Designing a minibinder for a tartrate/fumarate hydrolyase beta subunit

The target is an Fe-S type hydrolyase, a tartrate beta subunit/fumarate domain protein.

Target sequence: MIELKTPITFDQIKDLKIGDVVYITGEIITARDQAHLRIRKFLEEGKELPYNFNGSCVFHAGPVIEKKEGQNVLRVVGPTTSIRMEPYADMVGKLGVKAIIGKGGMDQETQKACKKYGYIYLQAAPGCAVKLASGIEKVNGVHWEELSMPEAMWVFKANKFGPLVVGMDAEGNSVYKNLRSSAEKLLNEEKEK

Starting binder: MSEEEKERIVDELARFLERMLRRAKARGTHRPLIAFIRADLRYLAGSEEIYRKLRRRLRRRLR

Here is the predicted structure of the unmutated complex.
């Protein structure tokens, strides 16, 4: 079992290849559409972020949290469609994020940023929502709760959160691009001959 | 697209996916990878015909 421990170092991920299966232990922070937009705005305005993203693991998710007896209790969590966060690939890398988690794959800008900054994209394994949820031990905190429950940045304590498939590795390989690029190259080479 | 071109694409994609599955099997992690491939195989194949050929070629490995 490959276990990545936050804060994740480049040494932990540098030799991972697309198709590898990993688990996360430590801290995971959720962020989706509005959280990414606000991070960008804060950086543009020189404002200090409420969370240190260096070595972090960002989960593209909008969880359902119940406030019970003064505590935040996770009720439902699953990944959201990651391609919506494609425009933030360079920002994510500049923050020092080492792993992003989601579903549905990502595209060329994220693939390039993975190589440029040394981070990976992890796709949550389909049909594993219950197992993924079991890897979250508790809610450690929240930032920007006024964005709404699904848009806030929730901080989770994780223990072997996964299984997660490496969809894009730190060498810039992509399961989504490598397969299609190989097929396209083969066809183009045949046409040119 | 000719049948020869389709078969070459199917061979290329199948070998790539088989290498990934062999690596995962050696590590005992092939079942989550199988779930991932099954969910996205049609997209990765790029067409319904290539998908059906790939699915048939990989049938035992994707169980």
């Amino acid at each position: 079992m490959i276990e990545l421990k936050t804060p994740i170092t480049f040494d932990q991920i540098k030799d991972l290849k697309i198709g590898d299966v990993v688990y996360i232990t430590g801290e995971i922070i959720t962020a989706r559409d509005q959280a990414h937009l606000r991070i960008r705005k804060f950086l543009e305005e020189g404002k200090e972020l409420p969370y240190n993203f260096n070595g972090s693991c960002v989960f593209h998710a909008g969880p359902v949290i119940e406030k019970k007896e003064g505590q935040n209790v996770l009720r439902v969590v699953g990944p959201t469609t990651s391609i919506r966060m494609e425009p933030y690939a360079d920002m994510v890398g500049k923050l020092g994020v080492k792993a992003i988690i989601g579903k549905g794959g990502m595209d060329q800008e994220t693939q390039k940023a993975c190589k440029k900054y040394g981070y990976i994209y992890l796709q949550a394994a389909p049909g594993c929502a219950v197992k993924l949820a079991s890897g979250i031990e508790k809610v450690n905190g929240v930032h920007w709760e006024e964005l709404s429950m699904p848009e806030a940045m929730w901080v989770f304590k994780a223990n072997k959160f996964g299984p997660l498939v490496v969809g894009m590795d730190a060498e810039g390989n992509s399961v989504y691009k490598n397969l299609r690029s190989s097929a396209e190259k083969l066809l183009n080479e045949e046409k040119e001959k | 697209m000719s049948e020869e071109e389709k078969e070459r694409i199917v061979d290329e994609l199948a070998r790539f996916l088989e290498r990934m599955l062999r690596r995962a099997k050696a590590r005992g992690t092939h079942r989550p990878l199988i779930a991932f491939i099954r969910a996205d195989l049609r997209y990765l194949a790029g067409s319904e015909e290539i998908y059906r050929k790939l699915r048939r070629r990989l049938r035992r490995r994707l169980r």

All structures and binding outcomes here are computed by a structure prediction model, and none has been measured in an experiment.

What do Leu13→Glu and Leu33→Val do to the starting binder? Predicted affinity rises sharply. Leu13, in the binder's first helix, lay against the target's Leu179. In the shifted pose, Glu13 rests against target Lys177 and forms a salt bridge with Arg180, which binder Phe16 now meets too. Position 33, in the second helix, only grazes the target with either side chain. An acid beside basic residues is a plausible source of the gain, though neither mutation is tested alone. This design becomes the parent, the one on which further mutations are made.

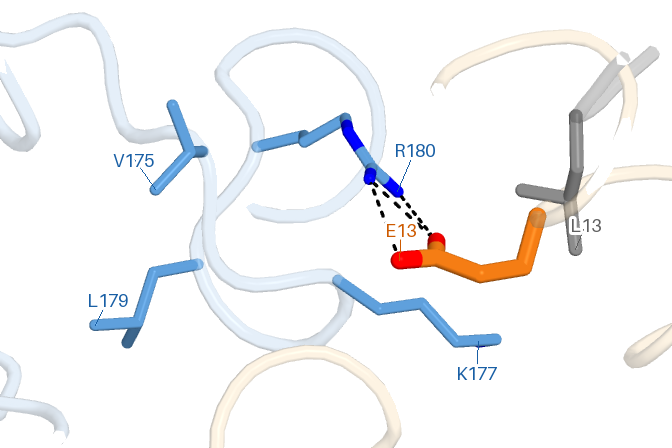
Leu13→Glu beside target Lys177, Leu179 and Arg180, with the old side chain gray, the new one orange and target residues blue. These views use one predicted model apiece and draw its polar contacts as dashes; a bond that most other predictions lack is treated as absent in the text.

How does the parent respond to Glu13→Tyr, Arg23→Gln, Arg27→Gln and Pro32→Ser? The calculation strongly disfavors them. The model cannot place this binder reliably, so only the old contacts offer clues. Glu13 paired with target Arg180, both arginines paired with target Asp20, and Pro32 sat against target Val21 and Pro163. Neutral replacements cannot form those salt bridges, which may explain the loss.

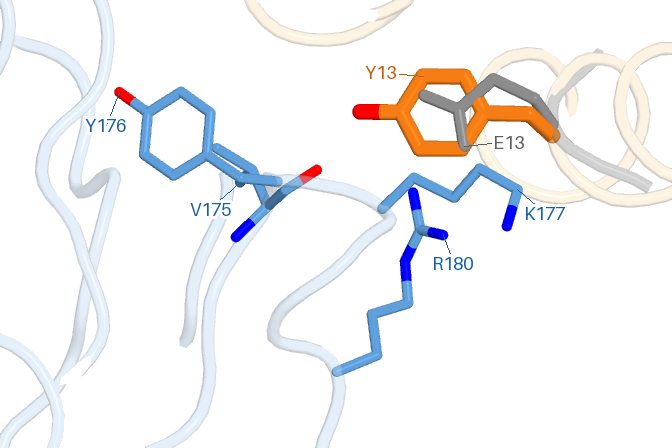
Glu13→Tyr laid onto the parent's pose, near target Tyr176, Lys177 and Arg180.

What about Met20→Thr, Phe36→Thr and Asp40→Leu? The predicted effect is strongly negative, and the binder's position becomes uncertain. In the parent, Met20 meets target Gly19, Phe36 covers target Gln123, Val165 and Val175, and Asp40 hydrogen-bonds to that same Gln123. Threonine is probably too small to replace the ring, and a leucine side chain cannot hydrogen-bond.

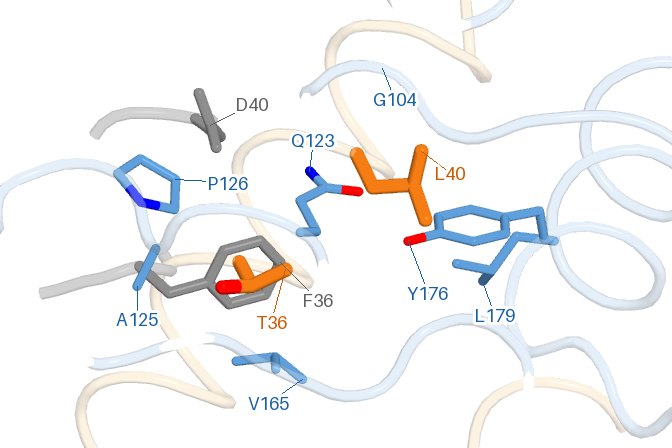
Phe36→Thr and Asp40→Leu near target Gln123, Val165 and Tyr176.

How do Met20→Lys, Ala35→Tyr and Tyr43→Phe fare? They are predicted to be very harmful, with no dependable pose. The binder gains a charge near target Gly19 and a large ring where alanine just brushed target Ala125. It also loses the hydroxyl of Tyr43, which lay against target Gly104, Gly105 and Tyr176. Any of these could be responsible.

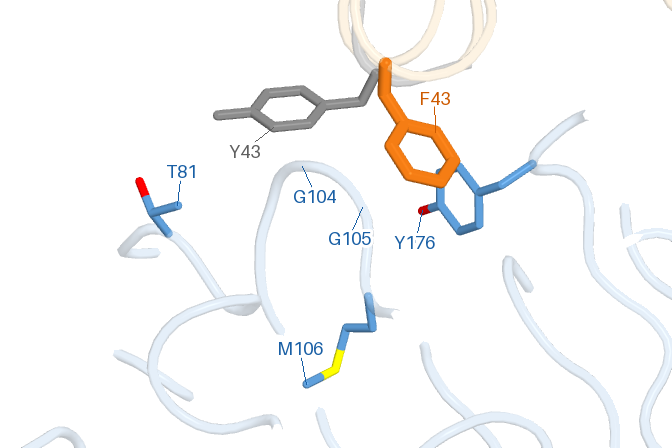
Tyr43→Phe laid onto the parent's pose, near target Gly104, Gly105 and Tyr176.

What follows from Glu13→Asn with Arg23→Asp? Predicted affinity falls steeply. The binder shifts, and Asn13 lies against target Leu179 with no bridge to Arg180. Arg23 had touched target Lys17 and paired with Asp20, whereas aspartate finds no lasting partner. Lost charge pairing at both sites, perhaps with repulsion from the target's Asp20, is a reasonable explanation.

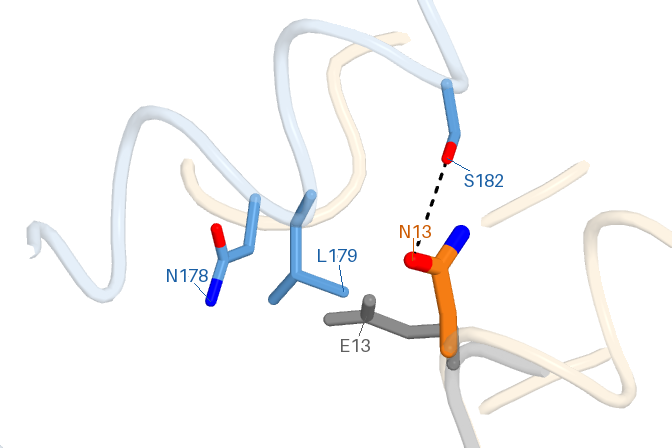
Glu13→Asn near target Asn178, Leu179 and Ser182, with the old binder laid onto the new pose.

What is the effect of Glu13→Tyr, Arg27→Gly, Ala35→Leu and Phe36→Glu? This design is heavily disfavored by the calculation, which finds no trustworthy placement for it. It gives up the charges that paired with target Arg180 and Asp20 and adds bulk near target Ala125. It also puts an acid where phenylalanine covered target Val165 and Val175, and burying a charge on such a greasy surface is usually costly.

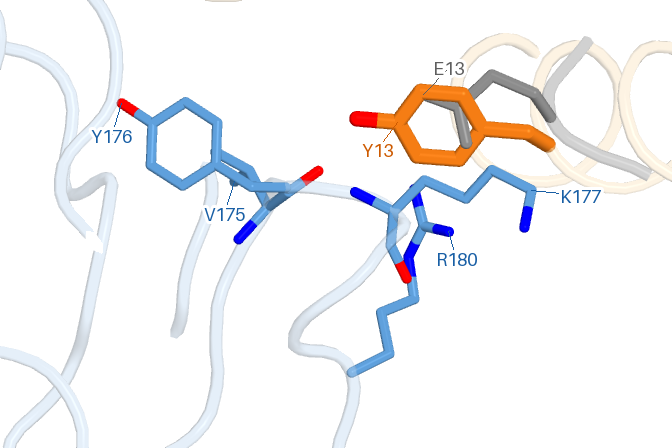
Glu13→Tyr laid onto the parent's pose, beside target Val175, Lys177 and Arg180.

What happens with Glu13→Leu, Tyr43→Glu and Ser47→Asp? A large drop in affinity is predicted, and the pose is unresolved. Restoring leucine removes the acid that bridged to target Arg180, while position 43 loses its ring beside target Gly104, Gly105 and Tyr176. Ser47, in a binder loop, had no regular contact. Their separate effects cannot be told apart.

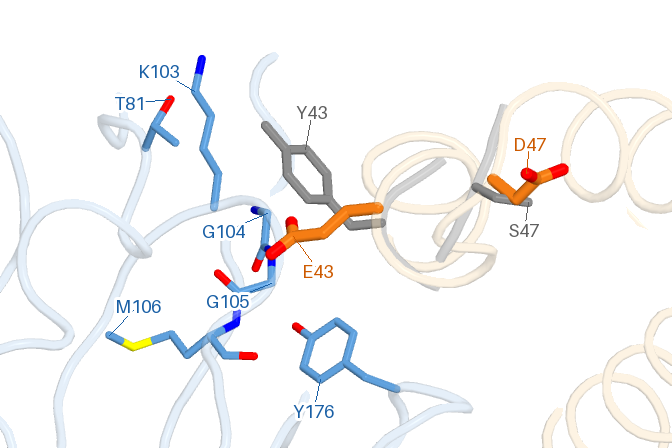
Tyr43→Glu and Ser47→Asp laid onto the parent's pose, near target Lys103, Gly104, Gly105 and Tyr176.

Where do Tyr43→Phe and Ala45→Val lead? Their predicted effect is very negative. Phe43 keeps the contact with target Gly104 but loses Gly105 and Tyr176. Position 45 trades a glancing contact with target Lys177 for one with Ala183. As the binder moves, its Glu13 loses the bridge to target Arg180, so small changes in the second helix appear able to disturb the first.

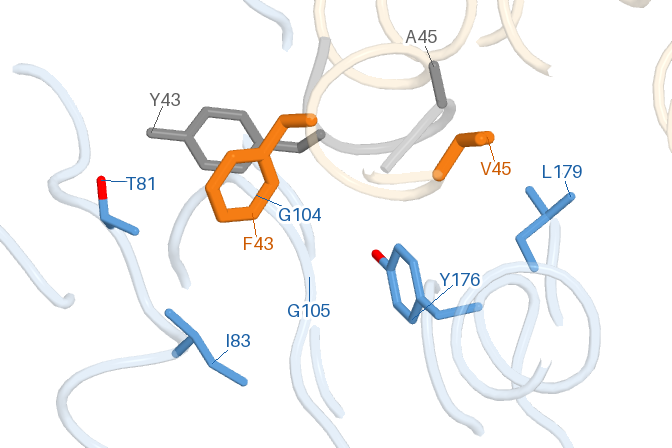
Tyr43→Phe and Ala45→Val near target Gly104, Gly105, Tyr176 and Leu179.

How does the calculation treat Ile9→Gln with Tyr43→His? It disfavors the pair by a wide margin and gives no reliable pose. Ile9, in the first helix, rested against target Lys177, and Tyr43 spanned target Gly104, Gly105 and Tyr176. Both replacements are more polar and may cover these surfaces less well, but there are no new contacts to confirm that.

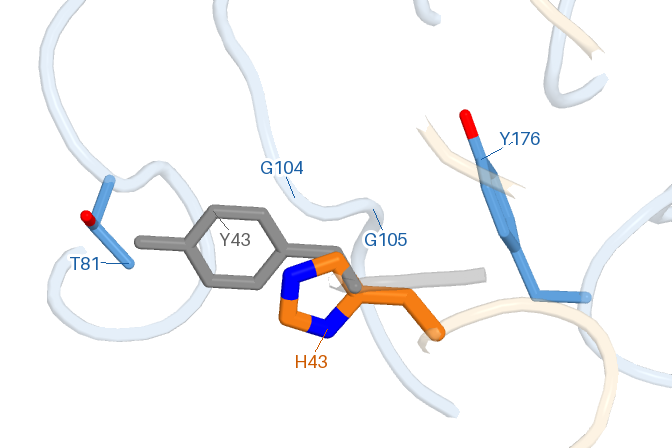
Tyr43→His near target Thr81, Gly104, Gly105 and Tyr176.

What comes of Pro32→Glu, Asp40→Gln and Tyr43→Phe? The set is predicted to be highly harmful, leaving the docking in doubt. A charge replaces the proline that met target Val21 and Pro163, and the longer glutamine may not suit the hydrogen bond to target Gln123. Phe43 has now appeared in several poor designs, though always with other mutations.

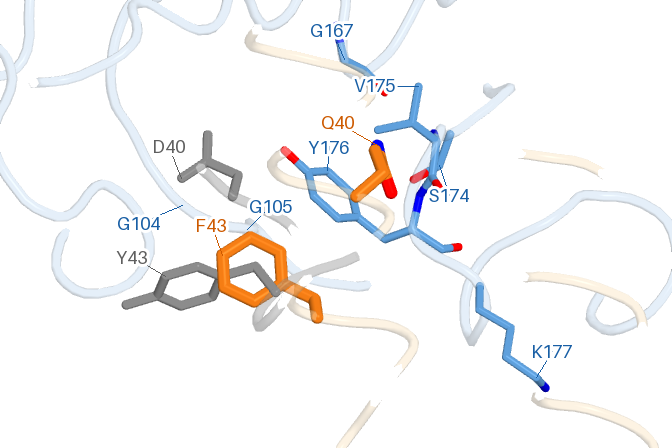
Asp40→Gln and Tyr43→Phe laid onto the parent's pose, near target Gly104, Val175 and Tyr176.

What do Asp40→Asn, Tyr43→Glu and Leu44→Ile bring? Predicted affinity rises. Asn40, nearly the same shape as aspartate, keeps the hydrogen bond to target Gln123 and adds contact with Tyr176. Glu43 holds on to target Tyr176 but leaves Gly104 and Gly105, while Ile44 keeps target Val175 and leaves Tyr176. The pose shifts, bringing binder Ala35 against target Pro126 and costing Glu13 its bridge to Arg180, so that bridge is not required for a gain. Glu43 also appeared in a poor design, which suggests its neighbors matter. This design is the new parent.

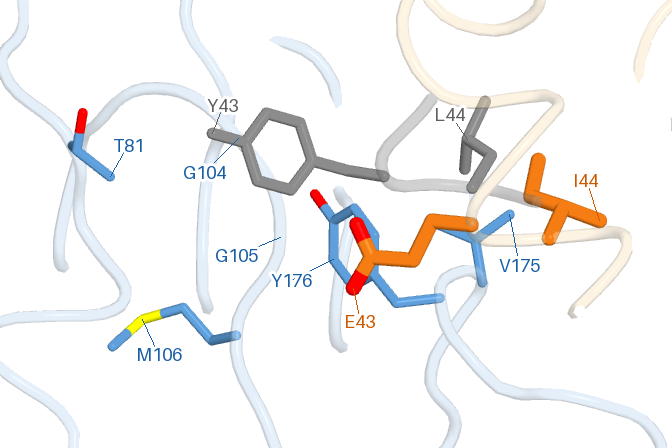
Tyr43→Glu and Leu44→Ile near target Gly104, Gly105, Val175 and Tyr176.

How does this parent take Met20→Thr and Arg27→Gln? They are predicted to be harmless, with about the same result as before. Thr20 only skims target Ile18 and Gly19, which methionine met fully, and Gln27 stays near target Asp20 without a salt bridge. Binder Glu43 gains hydrogen bonds to the backbone of target Gly105 and Lys177, which may compensate. Neither Met20 nor Arg27 looks essential, but the parent is kept.

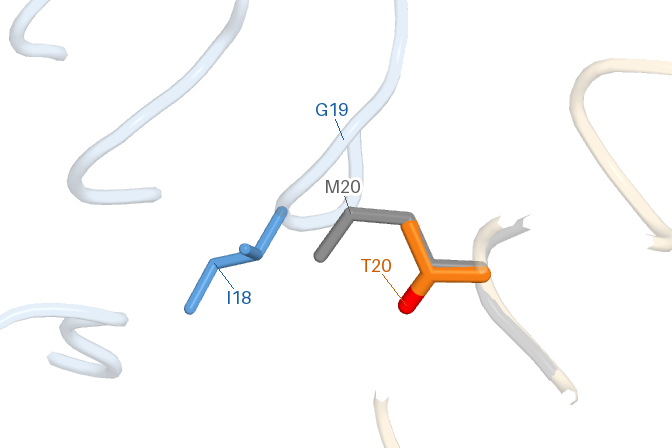
Met20→Thr beside target Ile18 and Gly19, with the old binder laid onto the new pose.

What results from Pro32→Ser, Ala39→Ser, Glu43→Asp and Ile44→Val? The predicted effect is negative. Ser32 loses target Pro163, while Ser39 stays against Pro126. The shorter Asp43 no longer reaches target Tyr176, and Val44 moves from target Val175 to Arg180. New contacts appear, including a salt bridge from binder Lys6 to target Glu192, but they seem not to repay the losses from shortening side chains along the second helix.

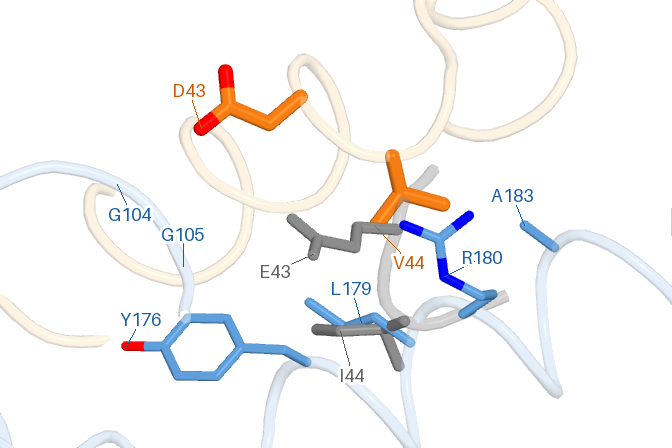
Ile44→Val and Glu43→Asp near target Gly104, Tyr176 and Arg180, with the old binder laid onto the new pose.

What about Met20→Val, Arg23→Tyr, Ala35→Met and Glu43→Leu? Predicted affinity falls a long way. Val20 makes only light contact with target Ile18 and Gly19, and Tyr23 loses both target Lys17 and the salt bridge to Asp20. Met35 still meets target Pro126, and Leu43 extends its contacts from target Tyr176 to Gly104, Lys177 and Leu179. A wider footprint evidently guarantees nothing. Losing Arg23 is a plausible cause, since every design that replaces it does badly, although none changes it alone.

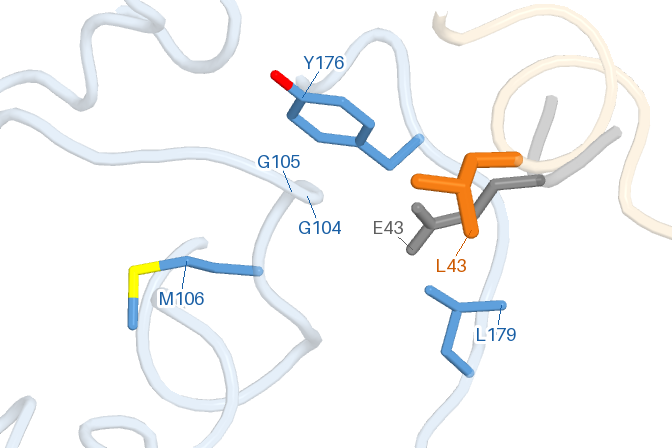
Glu43→Leu near target Gly104, Gly105, Tyr176 and Leu179.

How do Met20→Ile, Ala26→Arg, Ala35→Gly and Tyr51→Ala fare? The calculation favors them. Ile20 touches target Ile18 and Gly19 more lightly than methionine did and just reaches Val175, while Gly35 eases away from target Pro126. Position 26 in the first helix and position 51 in the third have no consistent target contact before or after. These local changes do not explain the gain. It may come from the shifted pose, in which binder Glu13 forms salt bridges with target Lys177 and Arg180. This design takes over as parent.

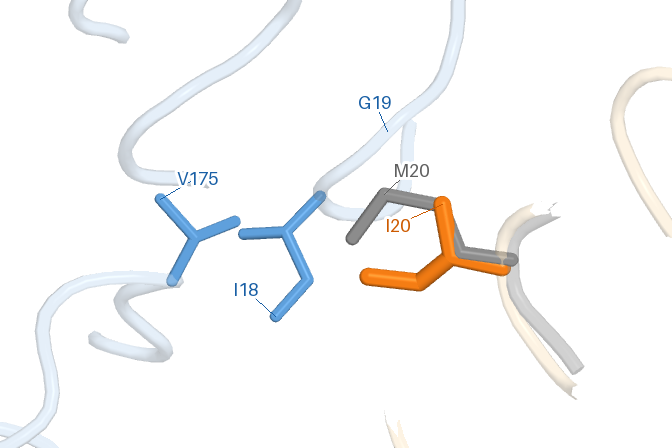
Met20→Ile near target Ile18, Gly19 and Val175.

What do Arg27→Asn and Asn40→Ala do? They are predicted to be very harmful. Position 27 gives up only faint contacts with target Ile2 and Asp20. Ala40 cannot keep the hydrogen bond to target Gln123 and merely grazes Leu179, and the displaced binder loses its Glu13 salt bridges. Since glutamine was tolerated at position 27, the change at 40 is the likelier cause.

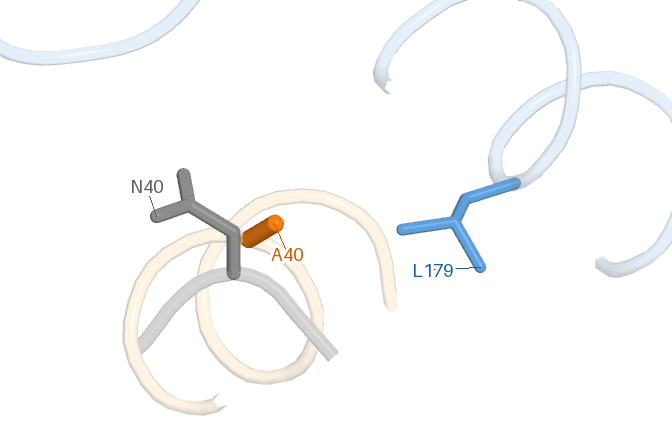
Asn40→Ala near target Leu179, with the old binder laid onto the new pose.

The best design overall is therefore the last parent, carrying Leu13→Glu, Met20→Ile, Ala26→Arg, Leu33→Val, Ala35→Gly, Asp40→Asn, Tyr43→Glu, Leu44→Ile and Tyr51→Ala. The calculation favors it greatly over the start and models its interface with confidence.

Final binder: MSEEEKERIVDEEARFLERILRRAKRRGTHRPVIGFIRANLREIAGSEEIARKLRRRLRRRLR

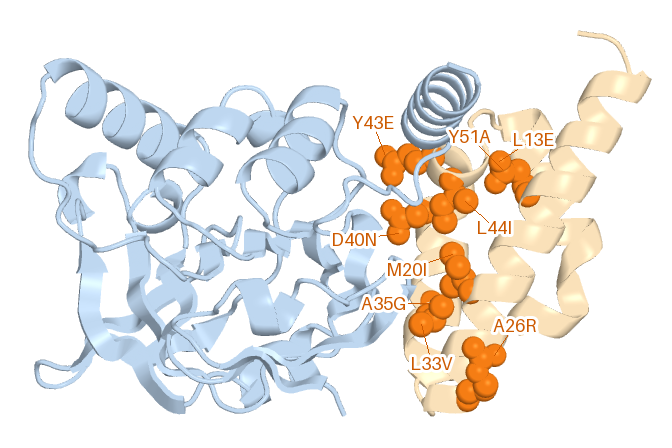
The final complex, with the target pale blue, the binder pale orange and side chains that differ from the start as orange spheres.

The predictions favor a binder with a nonpolar center flanked by matched charges. In the first helix, that means an acid at 13 facing target Lys177 and Arg180, an aromatic ring at 16 against target Ile18 and Val175, and arginine at 23 for target Asp20. In the second helix, they favor proline at 32 against target Val21 and Pro163, phenylalanine at 36 over target Val165 and Val175, small residues at 35 and 39 near target Pro126, and a short hydrogen-bonding side chain at 40 for target Gln123. Asn40 does well alongside Glu43, which bonds to the target backbone at Gly105 and Lys177, and Ile44, which covers target Val175. Positions 20 and 27 allow some variation.

Designs are disfavored when they replace Glu13, Arg23, Pro32 or Phe36, add bulk at 35, put phenylalanine or histidine at 43, or make 40 nonpolar. Because mutations always come in groups, these preferences are inferences about combinations, and any single substitution remains uncertain.